Interviewer: What surface does this minibinder cover on its target, a PilZ domain-containing protein from Gammaproteobacteria?

The target sequence is: MRQHSRFSFRHISSIQVTNRLNGEPMGYVADLSLGGLRLVAKQPLAVGGCYEMVLHVPGHGERVRQIEAVVICQWSRKDSRRDSFEMGFALDRPSAEFTAMVAEQLPRRRKVY

The starting binder, 75 residues long, is: EYYVKFTIRLENPDLEIDRVTVEIDDDFNITLTITLYDKKTGEIMFAPFDVEGVDEEDLREGKLSYDIDLDKALQ

The predicted pose of the binder on its target:
Amino acid sequence: MRQHSRFSFRHISSIQVTNRLNGEPMGYVADLSLGGLRLVAKQPLAVGGCYEMVLHVPGHGERVRQIEAVVICQWSRKDSRRDSFEMGFALDRPSAEFTAMVAEQLPRRRKVY
Amino acid sequence: EYYVKFTIRLENPDLEIDRVTVEIDDDFNITLTITLYDKKTGEIMFAPFDVEGVDEEDLREGKLSYDIDLDKALQ
């Protein structure tokens, strides 16, 4: 039987994170979930620390959406190969805008029953 | 139980593959996401690839193989 599959590339995306209170870069999103995110950065944050983040998410029409989230750092580890830190965060409080953004980023990865 | 082969080429010395994930939905659509790290800037980038129209039997039998040239895709 001949294969009829179609293989395609979507566009590249990148999500930078800044500190809402001072505007300083905090790093780049490496993974997103409904309950939190994983961040890669040049500087560590404190495990257990509560941070107010602004996620700069590429939107439709080349606009960058700014999505605020309040998160707690769950774990941190140094990646000596890259001279960087990887950190996991959980949402401290619900955010409908964050949840909607996550759903938009994963529509092709959802299981459909 | 399901098998698919992705051969990923990346010659750009400034980029590193951070993570490769594969997801298969109930209609057997495949999403391959390659997460890239830029050594010069520290940026993480997501490169998603989709395979549609996949036959479940081909997945079970390991008949599917795809070549991905990241240098071309990123041009």

Designer: It covers an exposed strand edge, target R6 to S13, and the neighbouring surface around Y28, A30, V40 and R82. Binder strand 4 pairs with that edge through backbone hydrogen bonds from F46, P48, D50 and E52. Hydrophobic binder side chains cover target F7, F9 and I12, while acidic ones meet target R10 and R82. All structures and binding effects discussed here are computed predictions, not measurements.

Interviewer: What happens with F46Y/A47L?

Designer: The pair is predicted to impair binding, so the starting design remains the current lead. On strand 4, binder F46 rests against target V29 and A30, while A47 grazes target F9 and I12. A hydroxyl or a bulkier neighbour may fit poorly there, but this design cannot be placed reliably, and neither substitution can be singled out.

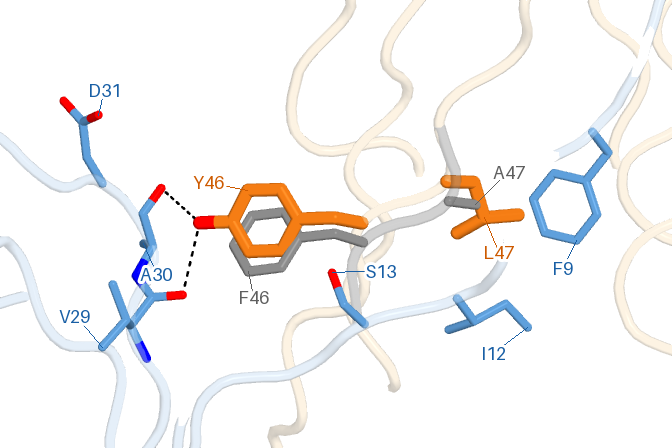
F46Y/A47L near target F9, I12, V29 and A30, with old side chains gray, new ones orange and target residues blue. In every panel, a dashed line is a polar contact in that particular model; the text goes by what most predictions agree on, which may be fewer bonds.

Interviewer: And I17L/D25L, on strand 2?

Designer: Predicted binding is about the same, and neither is kept. Binder position 17 only brushes target R82 either way. L25 gains contact with target R108 and R109, while binder Y37 loses its hydrogen bond to target K42, so the effects may cancel.

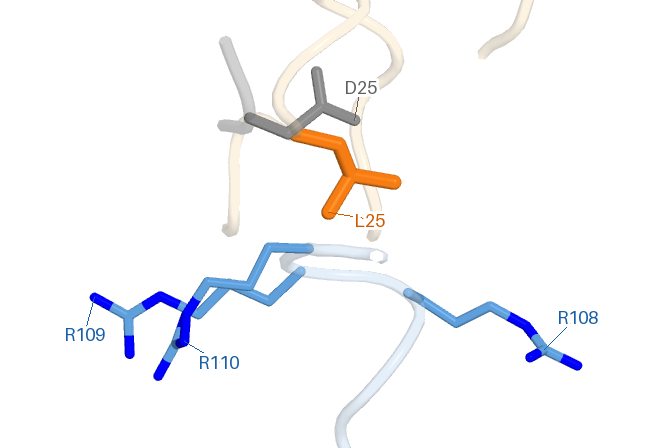
D25L beside target R108, R109 and R110.

Interviewer: What does D67H do?

Designer: It leaves predicted binding essentially unchanged and is set aside. Both residues at this strand 5 position merely skim target F7, which suggests their charge matters little.

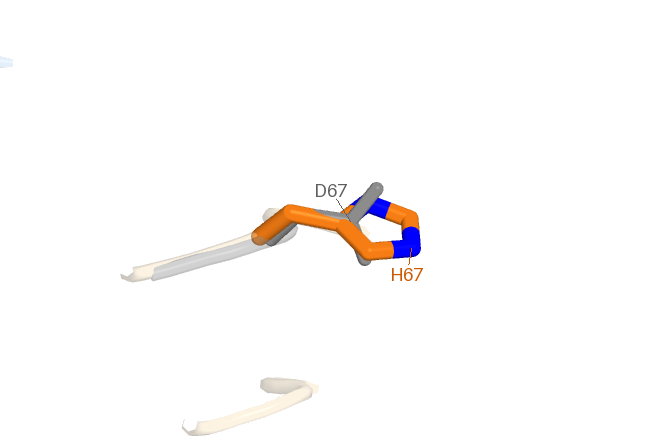
D67H, with no target residue close enough to be drawn.

Interviewer: How about E52D?

Designer: No real change in binding is predicted, so E52 stays. The shorter acid preserves the backbone pairing with target R6 and adds a salt bridge to target R108, but that extra contact brings no evident benefit.

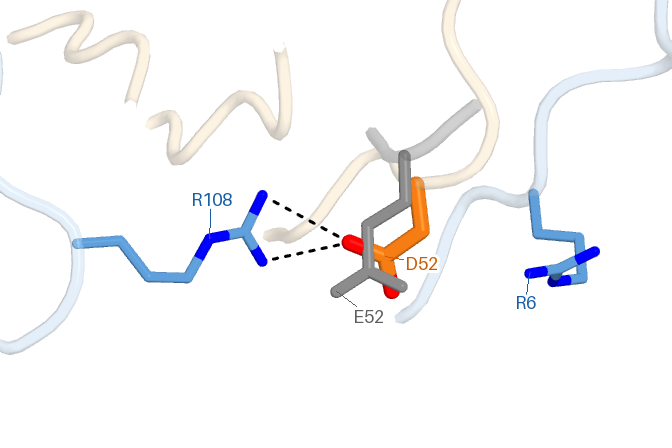
E52D with target R6 and R108.

Interviewer: And F49Y, on the same strand?

Designer: It is predicted to be neutral and is not adopted. Tyrosine lies against target F7 and F9 as phenylalanine does, so the shared aromatic ring is probably what counts.

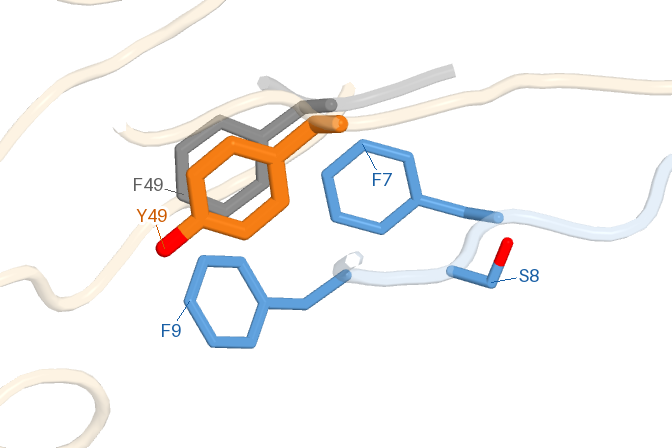
F49Y beside target F7, S8 and F9.

Interviewer: What comes of A73V, in helix 2?

Designer: It is predicted to improve binding, and this design becomes the current lead. Alanine hardly reaches target F9, whereas valine sits against it, plausibly filling a hydrophobic gap. Binder Y37 also trades its hydrogen bond with target K42 for one with the backbone of target R82.

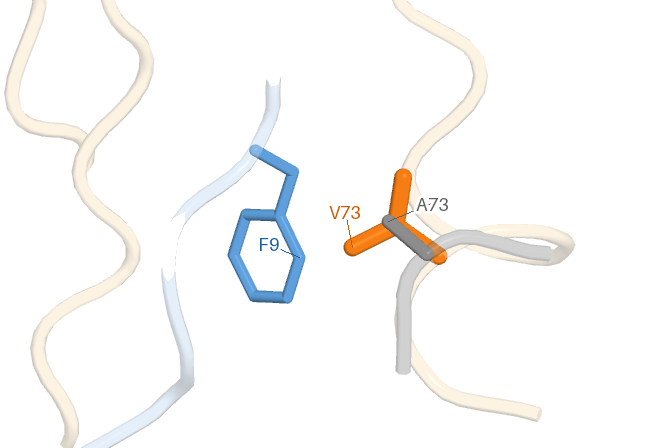
A73V next to target F9.

Interviewer: How does G53N/I68V compare?

Designer: Binding is predicted to improve, and both substitutions join the current lead. Binder loop residue 53 stays in marginal contact around target H4 and S5, and V68 on strand 5 meets target F7 as isoleucine does. Binder E23 loses its packing against target P107. These contacts do not explain the gain.

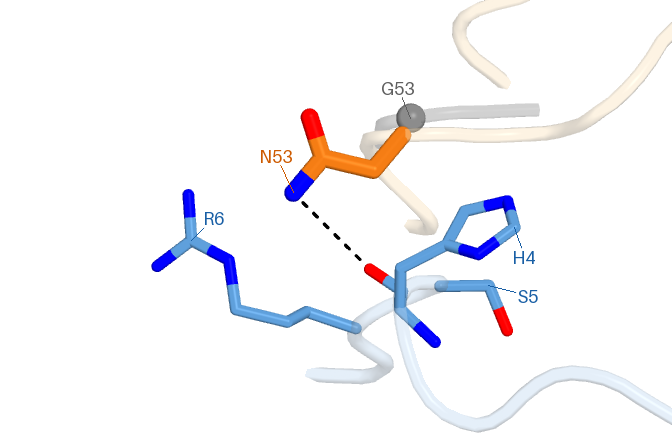
G53N near target H4, S5 and R6.

Interviewer: What about E52L?

Designer: This is predicted to impair binding and is dropped. The backbone hydrogen bond to target R6 survives, so the cause may lie in the side chain. Since glutamate and aspartate fare alike, a negative charge probably suits this arginine-rich neighbourhood.

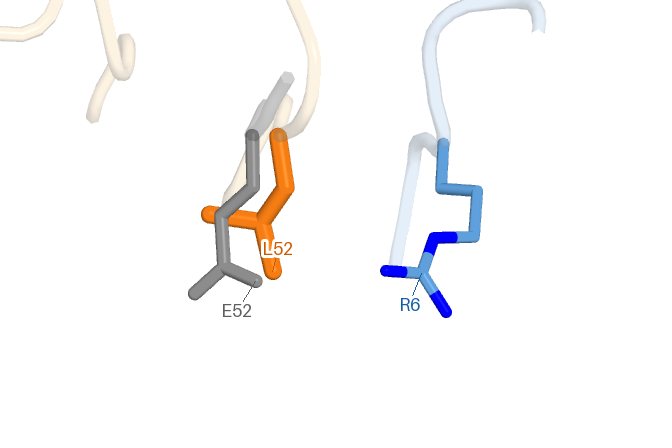
E52L beside target R6.

Interviewer: How does E23Q/F46M/L74D fare?

Designer: Together they are predicted to impair binding, and the current lead stands. In binder helix 2, L74 covers target I12, while aspartate makes no lasting contact. M46 retains the backbone bond to target S13 but lies against I15 instead of A30. Binder Q23 and T31 gain packing with target P107. Losing hydrophobic cover over I12 and A30 is a plausible cost, though the substitutions cannot be separated.

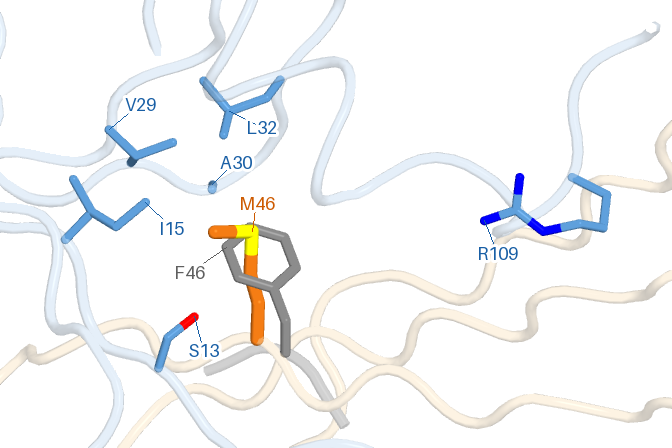
F46M among target S13, I15, V29 and A30.

Interviewer: And Y37R/F49V/N53I?

Designer: That combination is predicted to impair binding severely and is discarded. It removes the binder's Y37 ring from target R82 and its F49 ring from target F7 and F9; N53 has only glancing contacts. No reliable placement emerges, so I can only infer that arginine may repel R82 and valine may be too small to span the two phenylalanines.

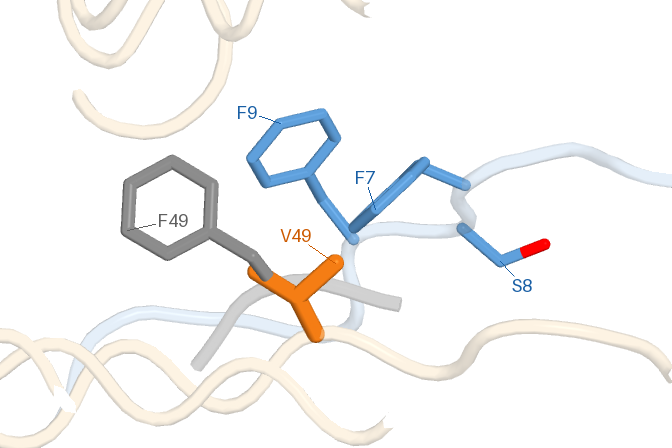
F49V with target F7, S8 and F9.

Interviewer: What is the effect of F6L/R19M?

Designer: Predicted binding is greatly impaired, so neither is retained. Binder F6, on strand 1, leans on target F7, and leucine loses that contact. On strand 2, R19 forms a salt bridge with target D31, although it also sits near the like-charged R38; methionine only grazes target A30 and R38. Either loss could matter, and new contact between binder V73 and target I12 does not compensate.

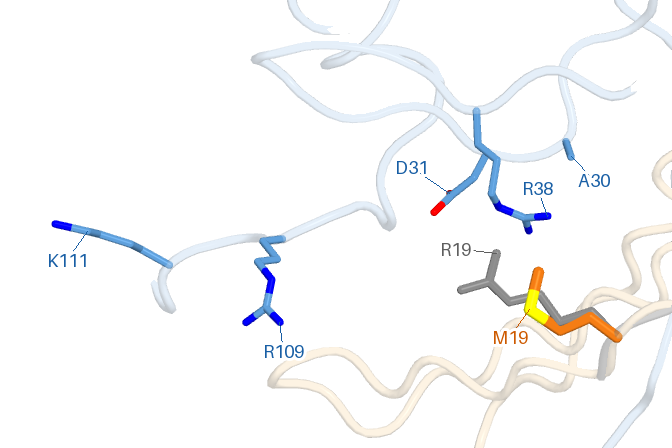
R19M near target A30, D31 and R38.

Interviewer: What about R19N/G42V/V51W?

Designer: These are predicted to impair binding sharply, leaving the current lead in place. Asparagine cannot replace the salt bridge to target D31. Valine adds bulk where binder G42 passes target Y28 and K42, and tryptophan may crowd the spot where binder V51 meets target F7. With no dependable model of this complex, those remain possibilities.

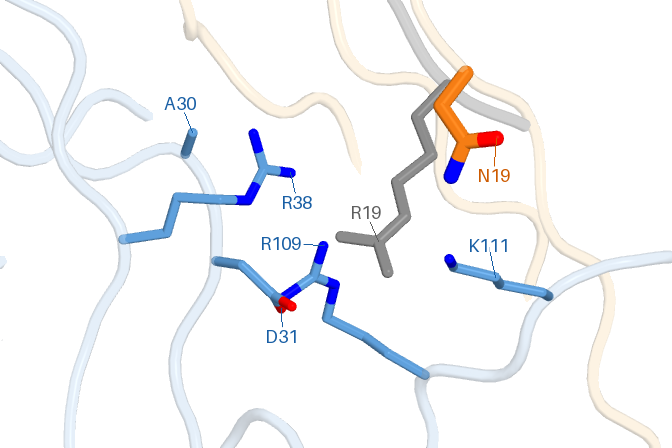
R19N laid onto the earlier design's pose, near target A30, D31 and R38.

Interviewer: And N53D alone?

Designer: Predicted binding holds about level, and N53 stays. Both residues sit at the fringe of target H4, S5 and R6, and the added charge forms no salt bridge with that arginine.

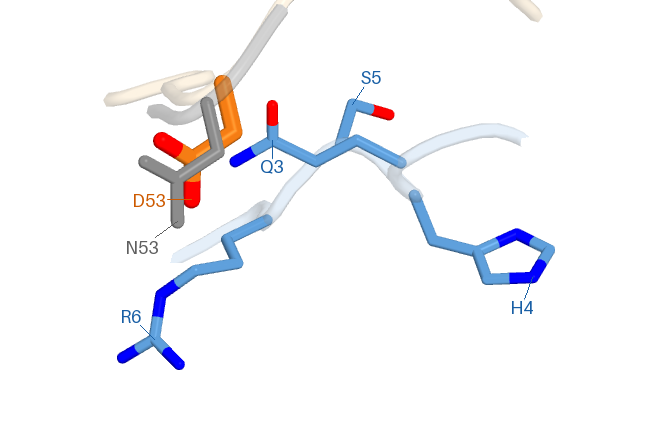
N53D alongside target Q3, H4, S5 and R6.

Interviewer: What does D18N/D25H do?

Designer: It is predicted to impair binding and is not carried forward. Binder D18 loses its salt bridge to target R82, and the binder shifts, bringing N18 to target Q105 and P107. The salt bridges from binder E16 and R19 disappear too, although new contacts form elsewhere. Position 25 goes from slight contact with target R108 to nothing steady. D18 may help anchor the orientation, but its effect is not isolated.

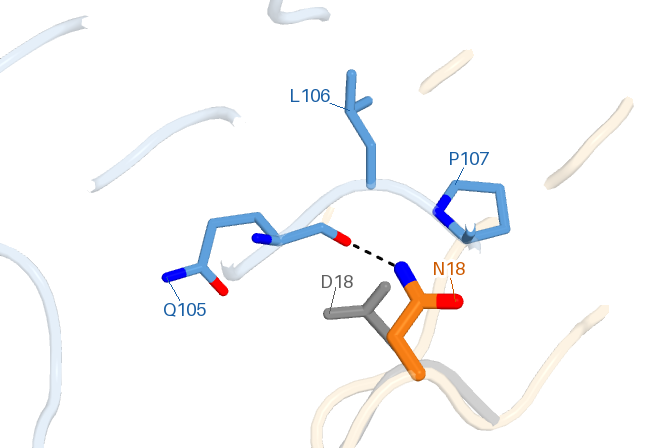
D18N near target Q105, L106 and P107, with the old binder laid onto the new pose.

Interviewer: How about P48T, within strand 4?

Designer: It is predicted to improve binding and enters the current lead. Proline pairs with the backbone of target R10 but has no amide hydrogen to donate. Threonine has one and pairs with both R10 and H11, which probably explains the gain. Binder A47 also settles against target I12, and binder F49 against target S8. The R19 salt bridge to target D31 is lost, so it appears dispensable here.

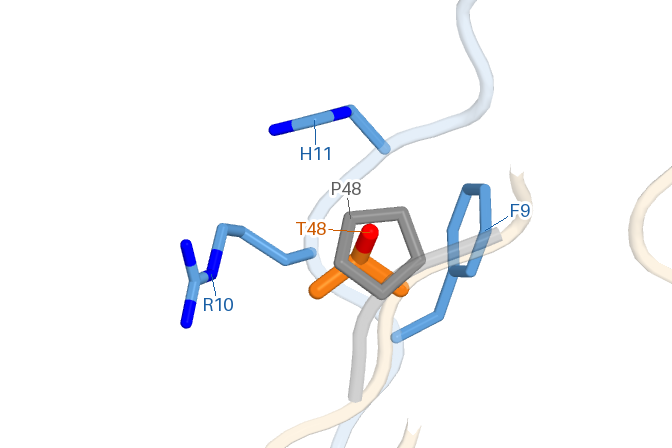
P48T beside target F9, R10 and H11.

Interviewer: What happens with E1G/E16L/L64N?

Designer: Binding is predicted to improve, making this design the current lead. On binder strand 2, position 16 exchanges a salt bridge with target R82 for packing against R81 and R82, whose long side chains offer nonpolar surface. Target R81 gains a backbone hydrogen bond from binder I17 and a salt bridge with D18, and binder Y37 regains its bond to target K42. Binder position 1 stays out of contact and 64 only brushes target S5, so the visible changes centre on L16, though the credit belongs to the trio.

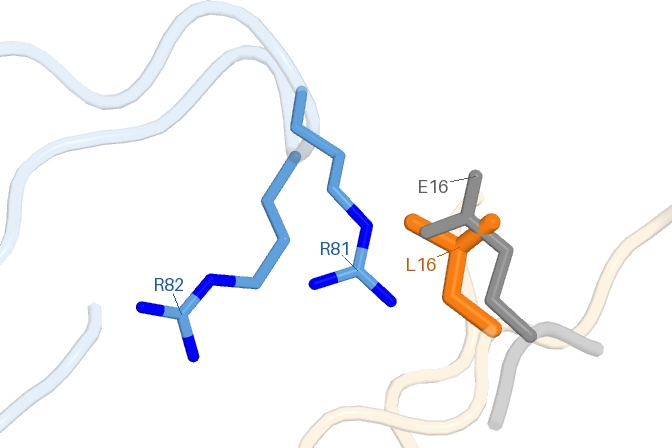
E16L with target R81 and R82.

Interviewer: And I24W?

Designer: It makes little difference to predicted binding and is left out. Tryptophan reaches from strand 2 to target Y113, where isoleucine has no stable contact. However, binder I17 loses its bond to target R81 and binder I44 its packing with target A30, perhaps offsetting the addition.

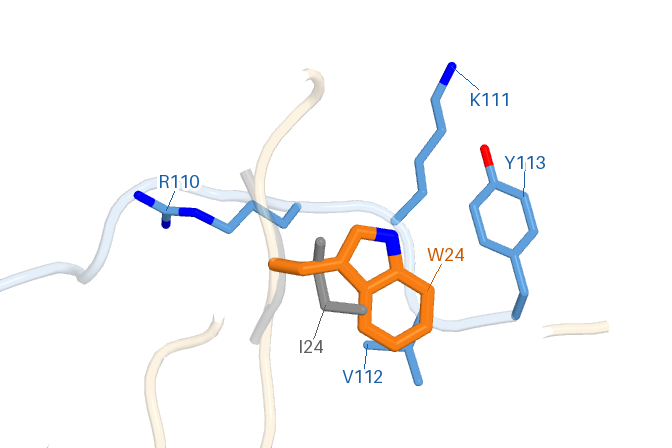
I24W near target R110, K111, V112 and Y113.

Interviewer: What about V54R?

Designer: It is predicted to impair binding, so V54 stays. Valine in this binder loop lightly touches target S5, whereas arginine puts a positive charge near target R6. Repulsion is the likely cost.

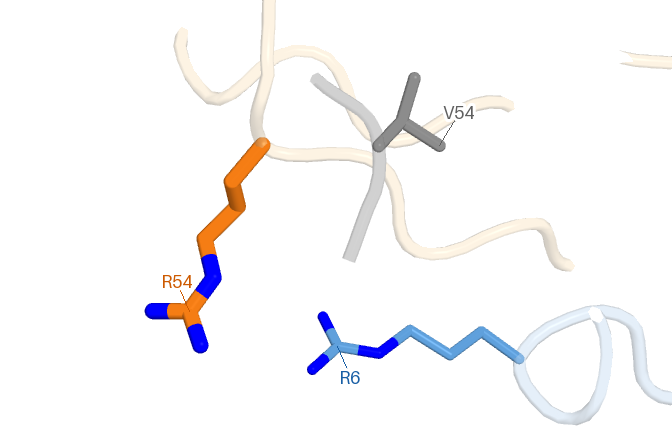
V54R near target R6, with the old binder laid onto the new pose.

Interviewer: Which design comes out best overall?

Designer: The one carrying E1G/E16L/P48T/G53N/L64N/I68V/A73V. Its predicted binding is far better than the starting design's, and its interface is modelled with confidence.

Its sequence is: GYYVKFTIRLENPDLLIDRVTVEIDDDFNITLTITLYDKKTGEIMFATFDVENVDEEDLREGKNSYDVDLDKVLQ

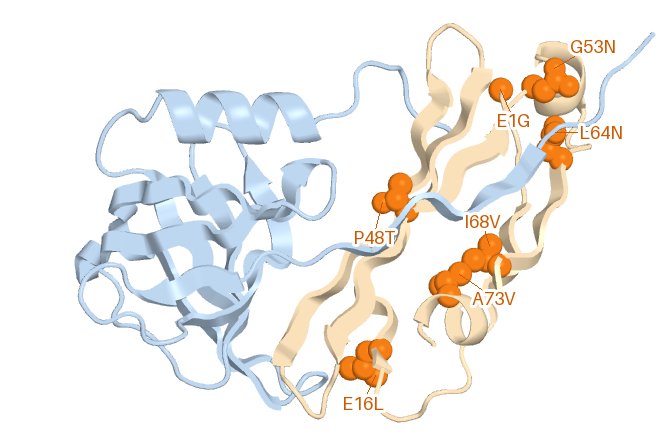
The whole final complex, with the target pale blue, the binder pale orange and side chains that differ from the start as orange spheres.

Interviewer: So what does this target want from a binder?

Designer: The predictions favor a strand that pairs along target R6 to S13 through binder positions 46, 48, 50 and 52, with threonine preferred to proline at 48. Beside it, they favor hydrophobic cover for target F7, F9 and I12: an aromatic ring at binder 49, valine over alanine at 73, and support from F6, V51, Y66, V68 and L74. Binder I44 and F46 cover the patch around target A30.

Near the target's arginines, the favored design has acids at binder 18, 50 and 52, with L16 and Y37 lying against target R82. The predictions argue against arginine at binder 54 and leucine at 52. Less certainly, because those substitutions come in groups, they also discourage losing the rings at 6, 37, 46 and 49, neutralizing D18 or placing a charge at 74. Extra contacts with the target's C-terminal tail bring no predicted gain.